The surface that this binder covered was largely helical, a patch of methionine, alanine, valine and tryptophan side chains bordered by a loop carrying charged residues. It belonged to an RTX toxin-activating lysine-acyltransferase from Rhodobacterales, and the 65-residue minibinder laid two helices across it. All structures and effects on binding came from a computer model, and none was measured.

Target sequence: MTDQKGTFPTVDAQTFASVMGQAVWLMAMSKDHRELPIKTVEELLSPAILLKQFRLYSQGKQPLAFVIWASVSDEIKARLDSGGKLQELTEWRSGANIVVVECISPLHPADTFIEKFMASAQEAQANA

Starting binder: SEEEEDELENEMIERVARRLSRRFYHEGDRSPAAIRILESVMDFIYDSYGPDAFDRFIRAFRRHQ

A model of the two together, with the target as the first chain:
């Protein structure tokens, strides 16, 4: 995802705030996420938003789910499969394995949106 | 109906306000990052549900501190 400048894609402040607000709104409604410390919330959401490695599913103006994903090496995938976590920003783009890092889906089963995301991601890989 | 949708919206606003107020006040976190996160949620509420929903959120947020 590197351009000629060799930096991450730019996300303007208004876009960052808009996505952050919607994701935190969903987290506040989610039994799995509403008790997370604010620092943990920021550490989860900020990398995903800055790297544009998320999918926001909505119906009209109502956000429904926020899927966070990464493209990782075999080593990092094995860590995540064992219950570990991403530890450095560079790990988010360490390889070709697409993984869902977190799914915030307070109103519907998370698997609904995880499956939808994975199908879309696999289709995009096939066409690339 | 529109009245049922408004009541559901109000319930969501109250619920989110209570939960965010509890986390912000119980954690005591007044850091710039925490404040920006709260402001981002407030902006979303204003943009998506309008100024009346925003005012309702503020009142509920303060009530649960």
């Amino acid at each position: 995802m590197t351009d000629q400048k060799g930096t991450f894609p730019t996300v303007d402040a208004q876009t960052f705030a808009s996505v952050m607000g919607q994701a935190v709104w969903l987290m506040a409604m989610s039994k799995d996420h509403r008790e997370l410390p604010i620092k943990t919330v920021e550490e989860l959401l900020s990398p995903a938003i800055l790297l544009k490695q998320f999918r926001l599913y909505s119906q009209g103006k109502q956000p429904l789910a926020f899927v966070i994903w990464a493209s990782v090496s075999d080593e990092i995938k094995a860590r995540l499969d064992s219950g570990g976590k991403l530890q450095e920003l560079t790990e988010w783009r360490s390889g070709a394995n697409i993984v869902v890092v977190e799914c915030i889906s307070p109103l519907h089963p998370a698997d609904t949106f995880i499956e939808k995301f994975m199908a879309s991601a696999q289709e995009a890989q096939a066409n690339a | 109906s529109e009245e049922e949708e408004d009541e559901l919206e109000n319930e969501m606003i109250e619920r989110v306000a209570r939960r965010l107020s509890r986390r912000f006040y119980h954690e005591g976190d007044r850091s710039p990052a925490a404040i920006r996160i709260l402001e981002s949620v407030m902006d979303f509420i204003y943009d998506s549900y309008g100024p009346d929903a925003f005012d309702r959120f503020i009142r509920a947020f303060r009530r649960h501190q």

Each mutant was made from the best design so far, called the parent, and compared with it. Substitutions were always in the binder.

## Mutant 1: Tyr49 to Phe

Tyr49, on the binder's second helix, rested against target Trp25. In the Phe variant, predicted binding was weaker than in the parent. Phe still met Trp25, so the contacts did not explain the loss, although the comparison suggested a role for the tyrosine hydroxyl.

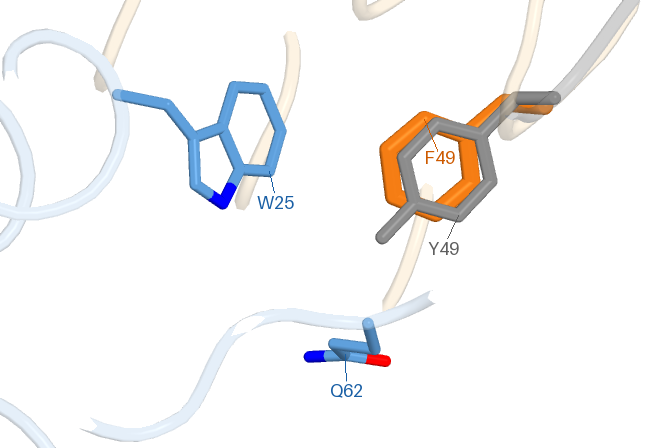
Tyr49 to Phe, with the old side chain in gray, the new one in orange, and target Trp25 and Gln62 in blue. Each close-up shows one of several predicted models, with close polar atoms joined by dashes; a bond that most other predictions lack is treated as absent in the text.

## Mutant 2: Tyr49 to Val

The same ring on target Trp25 was next exchanged for a small, branched valine. This form performed far worse than the parent in the model. No reliable bound arrangement emerged, so one could only infer that valine was too short to replace the ring.

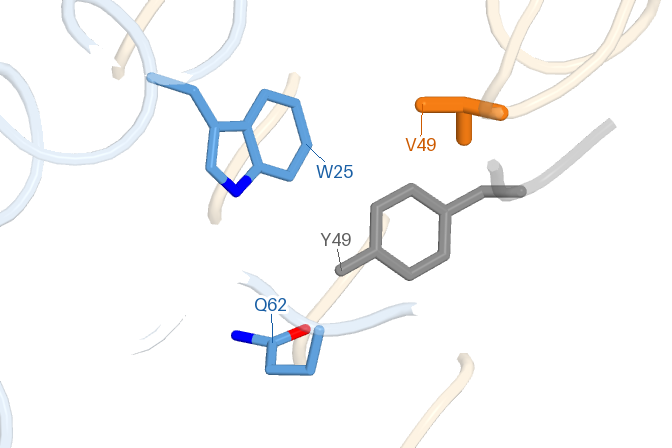
Tyr49 to Val, shown with target Trp25 and Gln62.

## Mutant 3: Tyr49 to Gln

Glutamine put a flexible, polar side chain where Tyr49 had met target Trp25. The computed outcome was a large loss, and Tyr49 stayed. Gln only grazed Trp25. Together, the substitutions here suggested that an aromatic ring mattered most, with the hydroxyl adding something further.

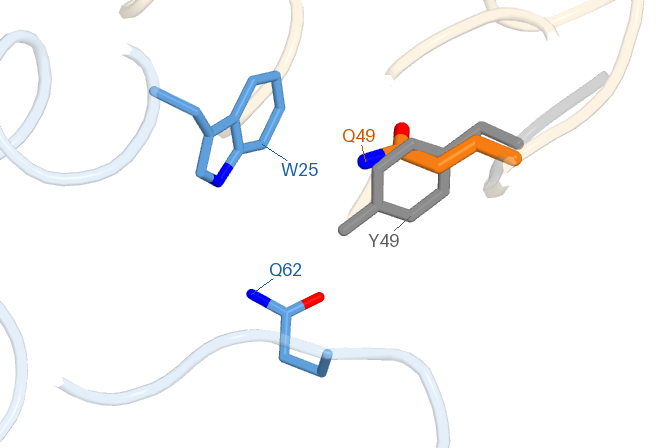
Tyr49 to Gln, shown with target Trp25 and Gln62.

## Mutant 4: Arg19 to Met

Arg19, on the first helix, hydrogen-bonded to the backbone of target Ala28 and lay against target Arg34, another positive residue. Methionine strengthened the predicted interaction, and this mutant became the parent.

Met19 nestled against Ala28 and Arg34, and relief of charge repulsion probably outweighed the lost hydrogen bond. Elsewhere, binder Arg15 reached target Met29 and neared Arg34, binder Ala33 met target Glu42, and binder Val41 left target Gly21.

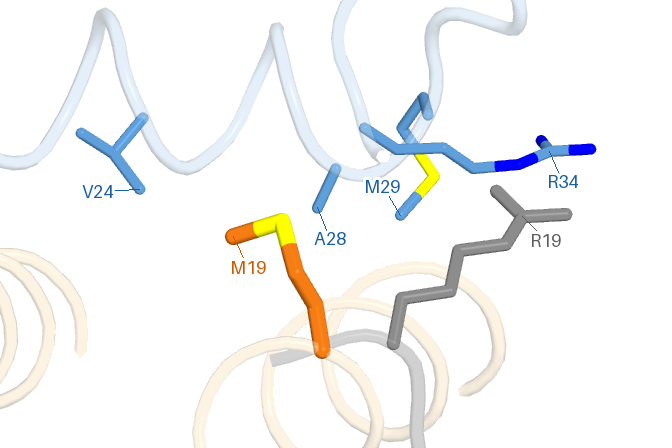
Arg19 to Met, shown with target Val24, Ala28, Met29 and Arg34.

## Mutant 5: Arg15 to Tyr

Arg15, on the first helix, now touched target Met29 and sat near the like charge of target Arg34. Incorporating tyrosine sharply reduced predicted affinity. Tyr contacted target Ala28, Met29 and Arg34 and hydrogen-bonded to the last, so the contacts did not account for the loss. The rigid ring may have been awkward to accommodate.

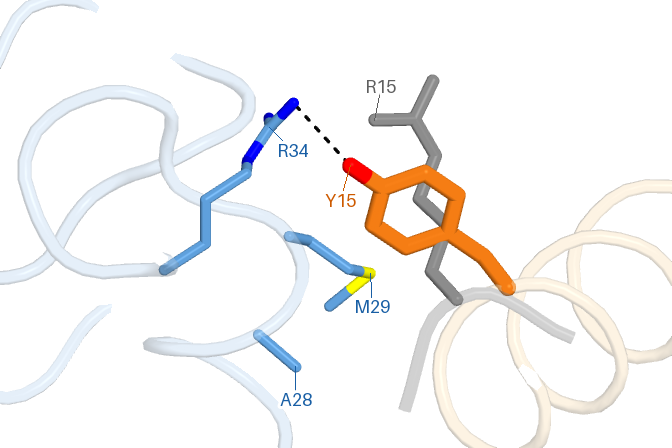
Arg15 to Tyr, shown with target Ala28, Met29 and Arg34.

## Mutant 6: Ala33 to Phe

Ala33, on the second helix, sat against target Glu42. With phenylalanine there, modelled binding was much weaker than in the parent. Phe still touched Glu42, but binder Met19 lost contact with target Arg34. A large nonpolar ring beside a carboxylate may have fitted poorly and shifted the binder.

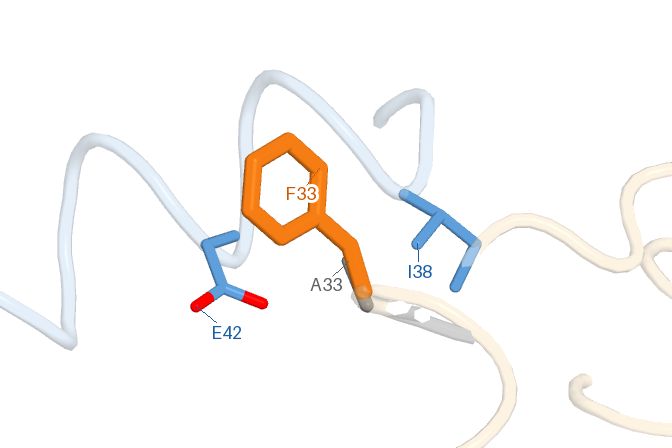
Ala33 to Phe, shown with target Ile38 and Glu42.

## Mutant 7: Asp43 to Gln

Asp43, on the second helix, had no lasting contact with the target. The Gln form was predicted to perform better than the parent and was carried forward along with Met19.

Gln made no lasting contact either, but binder Arg23 gained one with target Glu35, as did binder Ile37 with target Val41. The benefit was presumably indirect, perhaps because glutamine suits a helix better than aspartate or because a negative charge was removed.

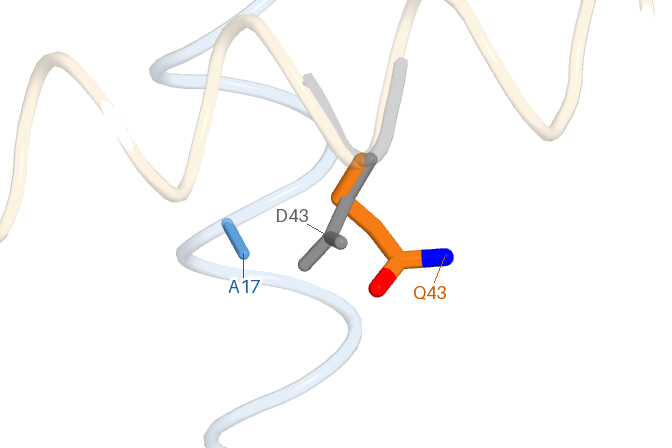
Asp43 to Gln, shown with target Ala17.

## Mutant 8: Ile37 to Leu

Ile37, on the second helix, sat among target Met20, Val24, Ile38 and Val41. The computed result of substituting its isomer, leucine, was a loss of binding strength. Leu touched the same residues, which left the cause unclear. Isoleucine's branching may have matched this hydrophobic patch more closely.

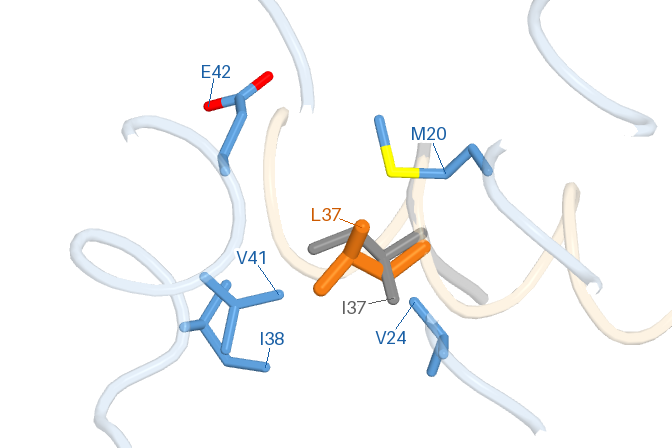
Ile37 to Leu, shown with target Met20, Val24, Ile38 and Val41.

## Mutant 9: His26 to Lys

His26, on the first helix, did not consistently touch the target. Lysine left the predicted interaction about the same and was not kept. It too stayed clear of the target, which probably explained the tolerance. Binder Tyr49 picked up target Lys61, while binder Arg23 lost its contacts with target Glu35, including a backbone hydrogen bond.

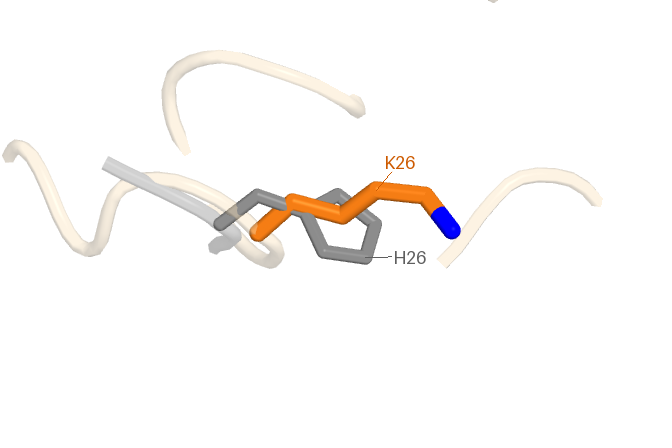
His26 to Lys, with no target residue near enough to be drawn.

## Mutant 10: Phe44 to Ile

Phe44, on the second helix, lay across target Gly21, Gln22, Trp25 and Pro63. Introducing isoleucine greatly lowered expected affinity. Ile retained Gly21 and Gln22 but missed Trp25 and Pro63, and binder Ile37 lost target Val41. Hydrophobicity alone apparently could not replace the reach and flat face of the ring.

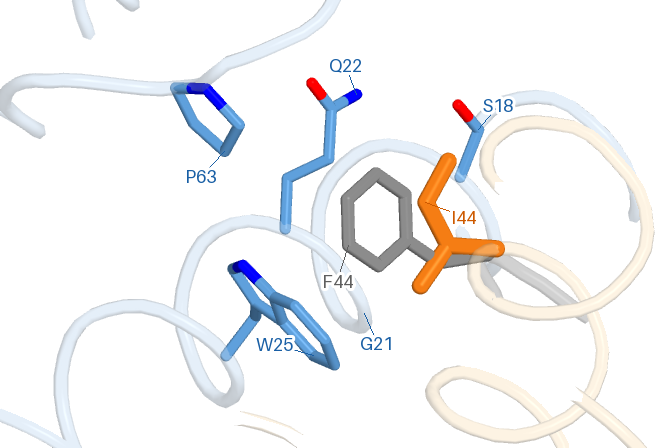
Phe44 to Ile, shown with target Gly21, Gln22, Trp25 and Pro63.

## Mutant 11: Arg15 to Leu

Arg15 still lay on target Met29, close to target Arg34. In the Leu variant, modelled binding was about as strong as in the parent, which was retained. Leu kept the Met29 contact without the like charge. Binder Leu8 also reached Met29 and binder Tyr49 met target Lys61, while binder Arg23 lost its hydrogen bond to target Glu35. These changes may have offset one another.

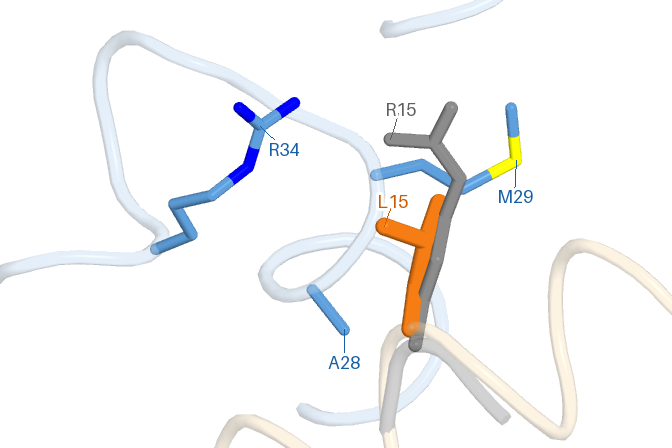
Arg15 to Leu, shown with target Ala28, Met29 and Arg34.

## Mutant 12: Met12 to Gln

Met12, on the first helix, leaned on target Trp25 and Met29. The Gln form outperformed the parent in the model and replaced it, keeping Met19 and Gln43.

Gln touched the same residues, and binder Arg23 lost its hydrogen bond to the backbone of target Glu35, so the contacts offered no clear explanation. An amide might have suited a partly exposed site while preserving the packing.

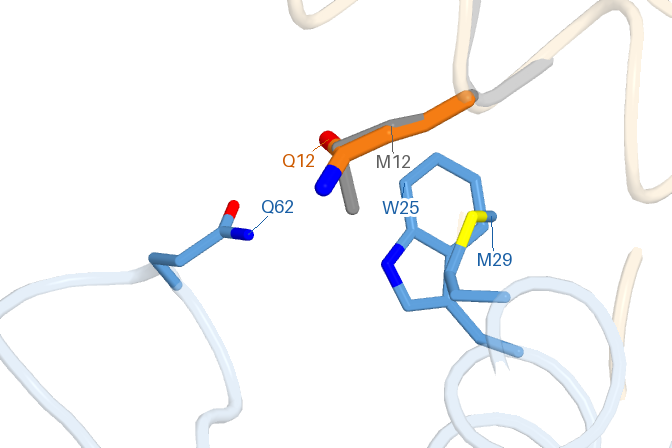
Met12 to Gln, shown with target Trp25, Met29 and Gln62.

## Mutant 13: Ser40 to Glu

Ser40, on the second helix, was tucked against target Ala17 and Met20. The predicted outcome of glutamate was a large loss. Glu kept both neighbours, but binder Ala33 parted from target Glu42 and binder Ile37 from target Val41. A longer, charged side chain on this nonpolar surface probably disturbed the seating of the helix.

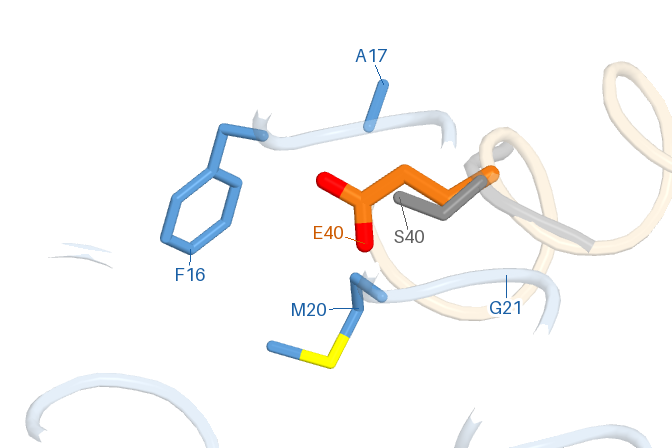
Ser40 to Glu, shown with target Phe16, Ala17, Met20 and Gly21.

## Mutant 14: Arg15 to Ile

Arg15, beside target Met29 and Arg34, was this time changed to isoleucine. The substitution left computed binding essentially unaltered, and Arg15 remained. Ile touched target Ala28 and Met29. As with leucine, removing the charge brought no net gain, suggesting that repulsion from Arg34 cost little at this position.

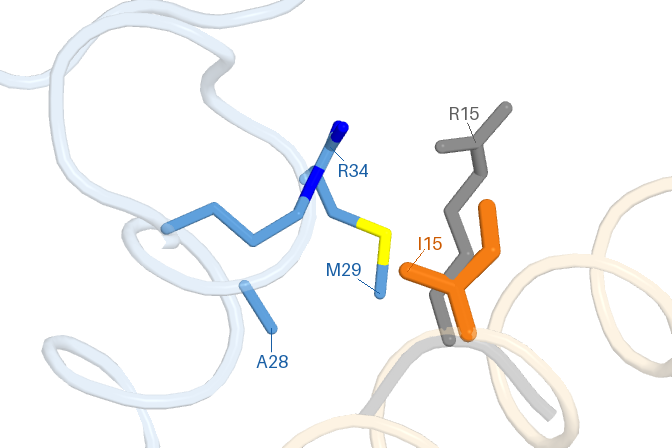
Arg15 to Ile, shown with target Ala28, Met29 and Arg34.

## Mutant 15: Gln12 to Glu

The parent's Gln12 rested on target Trp25 and Met29. Incorporating glutamate reduced predicted affinity, so Gln12 was kept. Glu had the same contacts and nearly the same shape, which pointed to its charge. A carboxylate is costly to shield from water against nonpolar side chains.

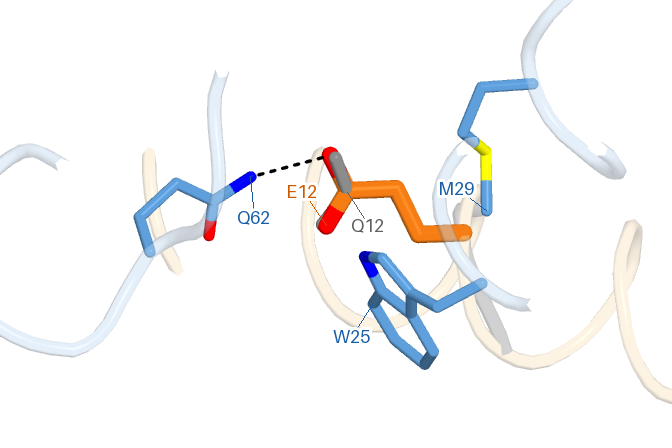
Gln12 to Glu, shown with target Trp25, Met29 and Gln62.

## Mutant 16: Arg23 to His

Arg23, on the first helix, hydrogen-bonded to the backbone of target loop residues Arg34 and Leu36 and touched target Ile38. In the His variant, predicted binding was on a par with the parent, which stayed in place. His lay against target Pro37 and Ile38, while binder Arg22 took up a hydrogen bond to the Arg34 backbone, possibly compensating for those lost.

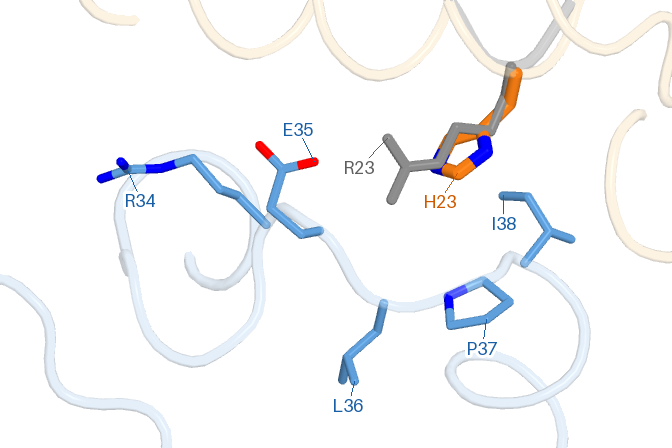
Arg23 to His, shown with target Arg34, Glu35, Leu36, Pro37 and Ile38.

## The final design and the target's preferences

The best design was mutant 12, which combined Arg19 to Met, Asp43 to Gln and Met12 to Gln. It was predicted to bind far better than the starting design, and its interface was modelled with confidence.

Final binder: SEEEEDELENEQIERVARMLSRRFYHEGDRSPAAIRILESVMQFIYDSYGPDAFDRFIRAFRRHQ

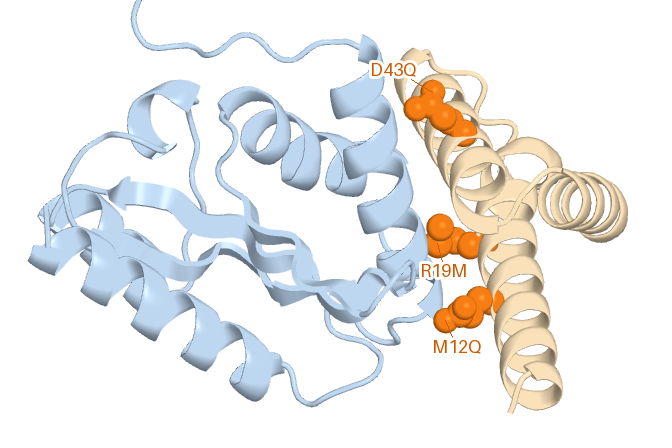
The final complex, with the target in pale blue, the binder in pale orange and the side chains that differ from the start as orange spheres.

The predictions favored a binder that surrounded target Trp25, here with Gln12, Ile13, Val16, Phe44, Ile45 and Tyr49. Aromatic rings were preferred at binder positions 44 and 49, especially tyrosine at 49, which hydrogen-bonded to target Gln62 in the final model. Along the same helix, the model favored isoleucine over leucine at 37, small residues at 33 and 40, and glutamine over aspartate at 43.

On the first helix, it favored uncharged side chains at 12 and 19, glutamine against target Trp25 and methionine beside target Arg34. Binder position 15 tolerated Arg, Leu or Ile, position 23 Arg or His, and position 26 His or Lys. The predictions argued against removing the rings at 44 and 49, adding bulky rings at 15 or 33, placing negative charge at 12 or 40, and leaving arginine at 19 against target Arg34.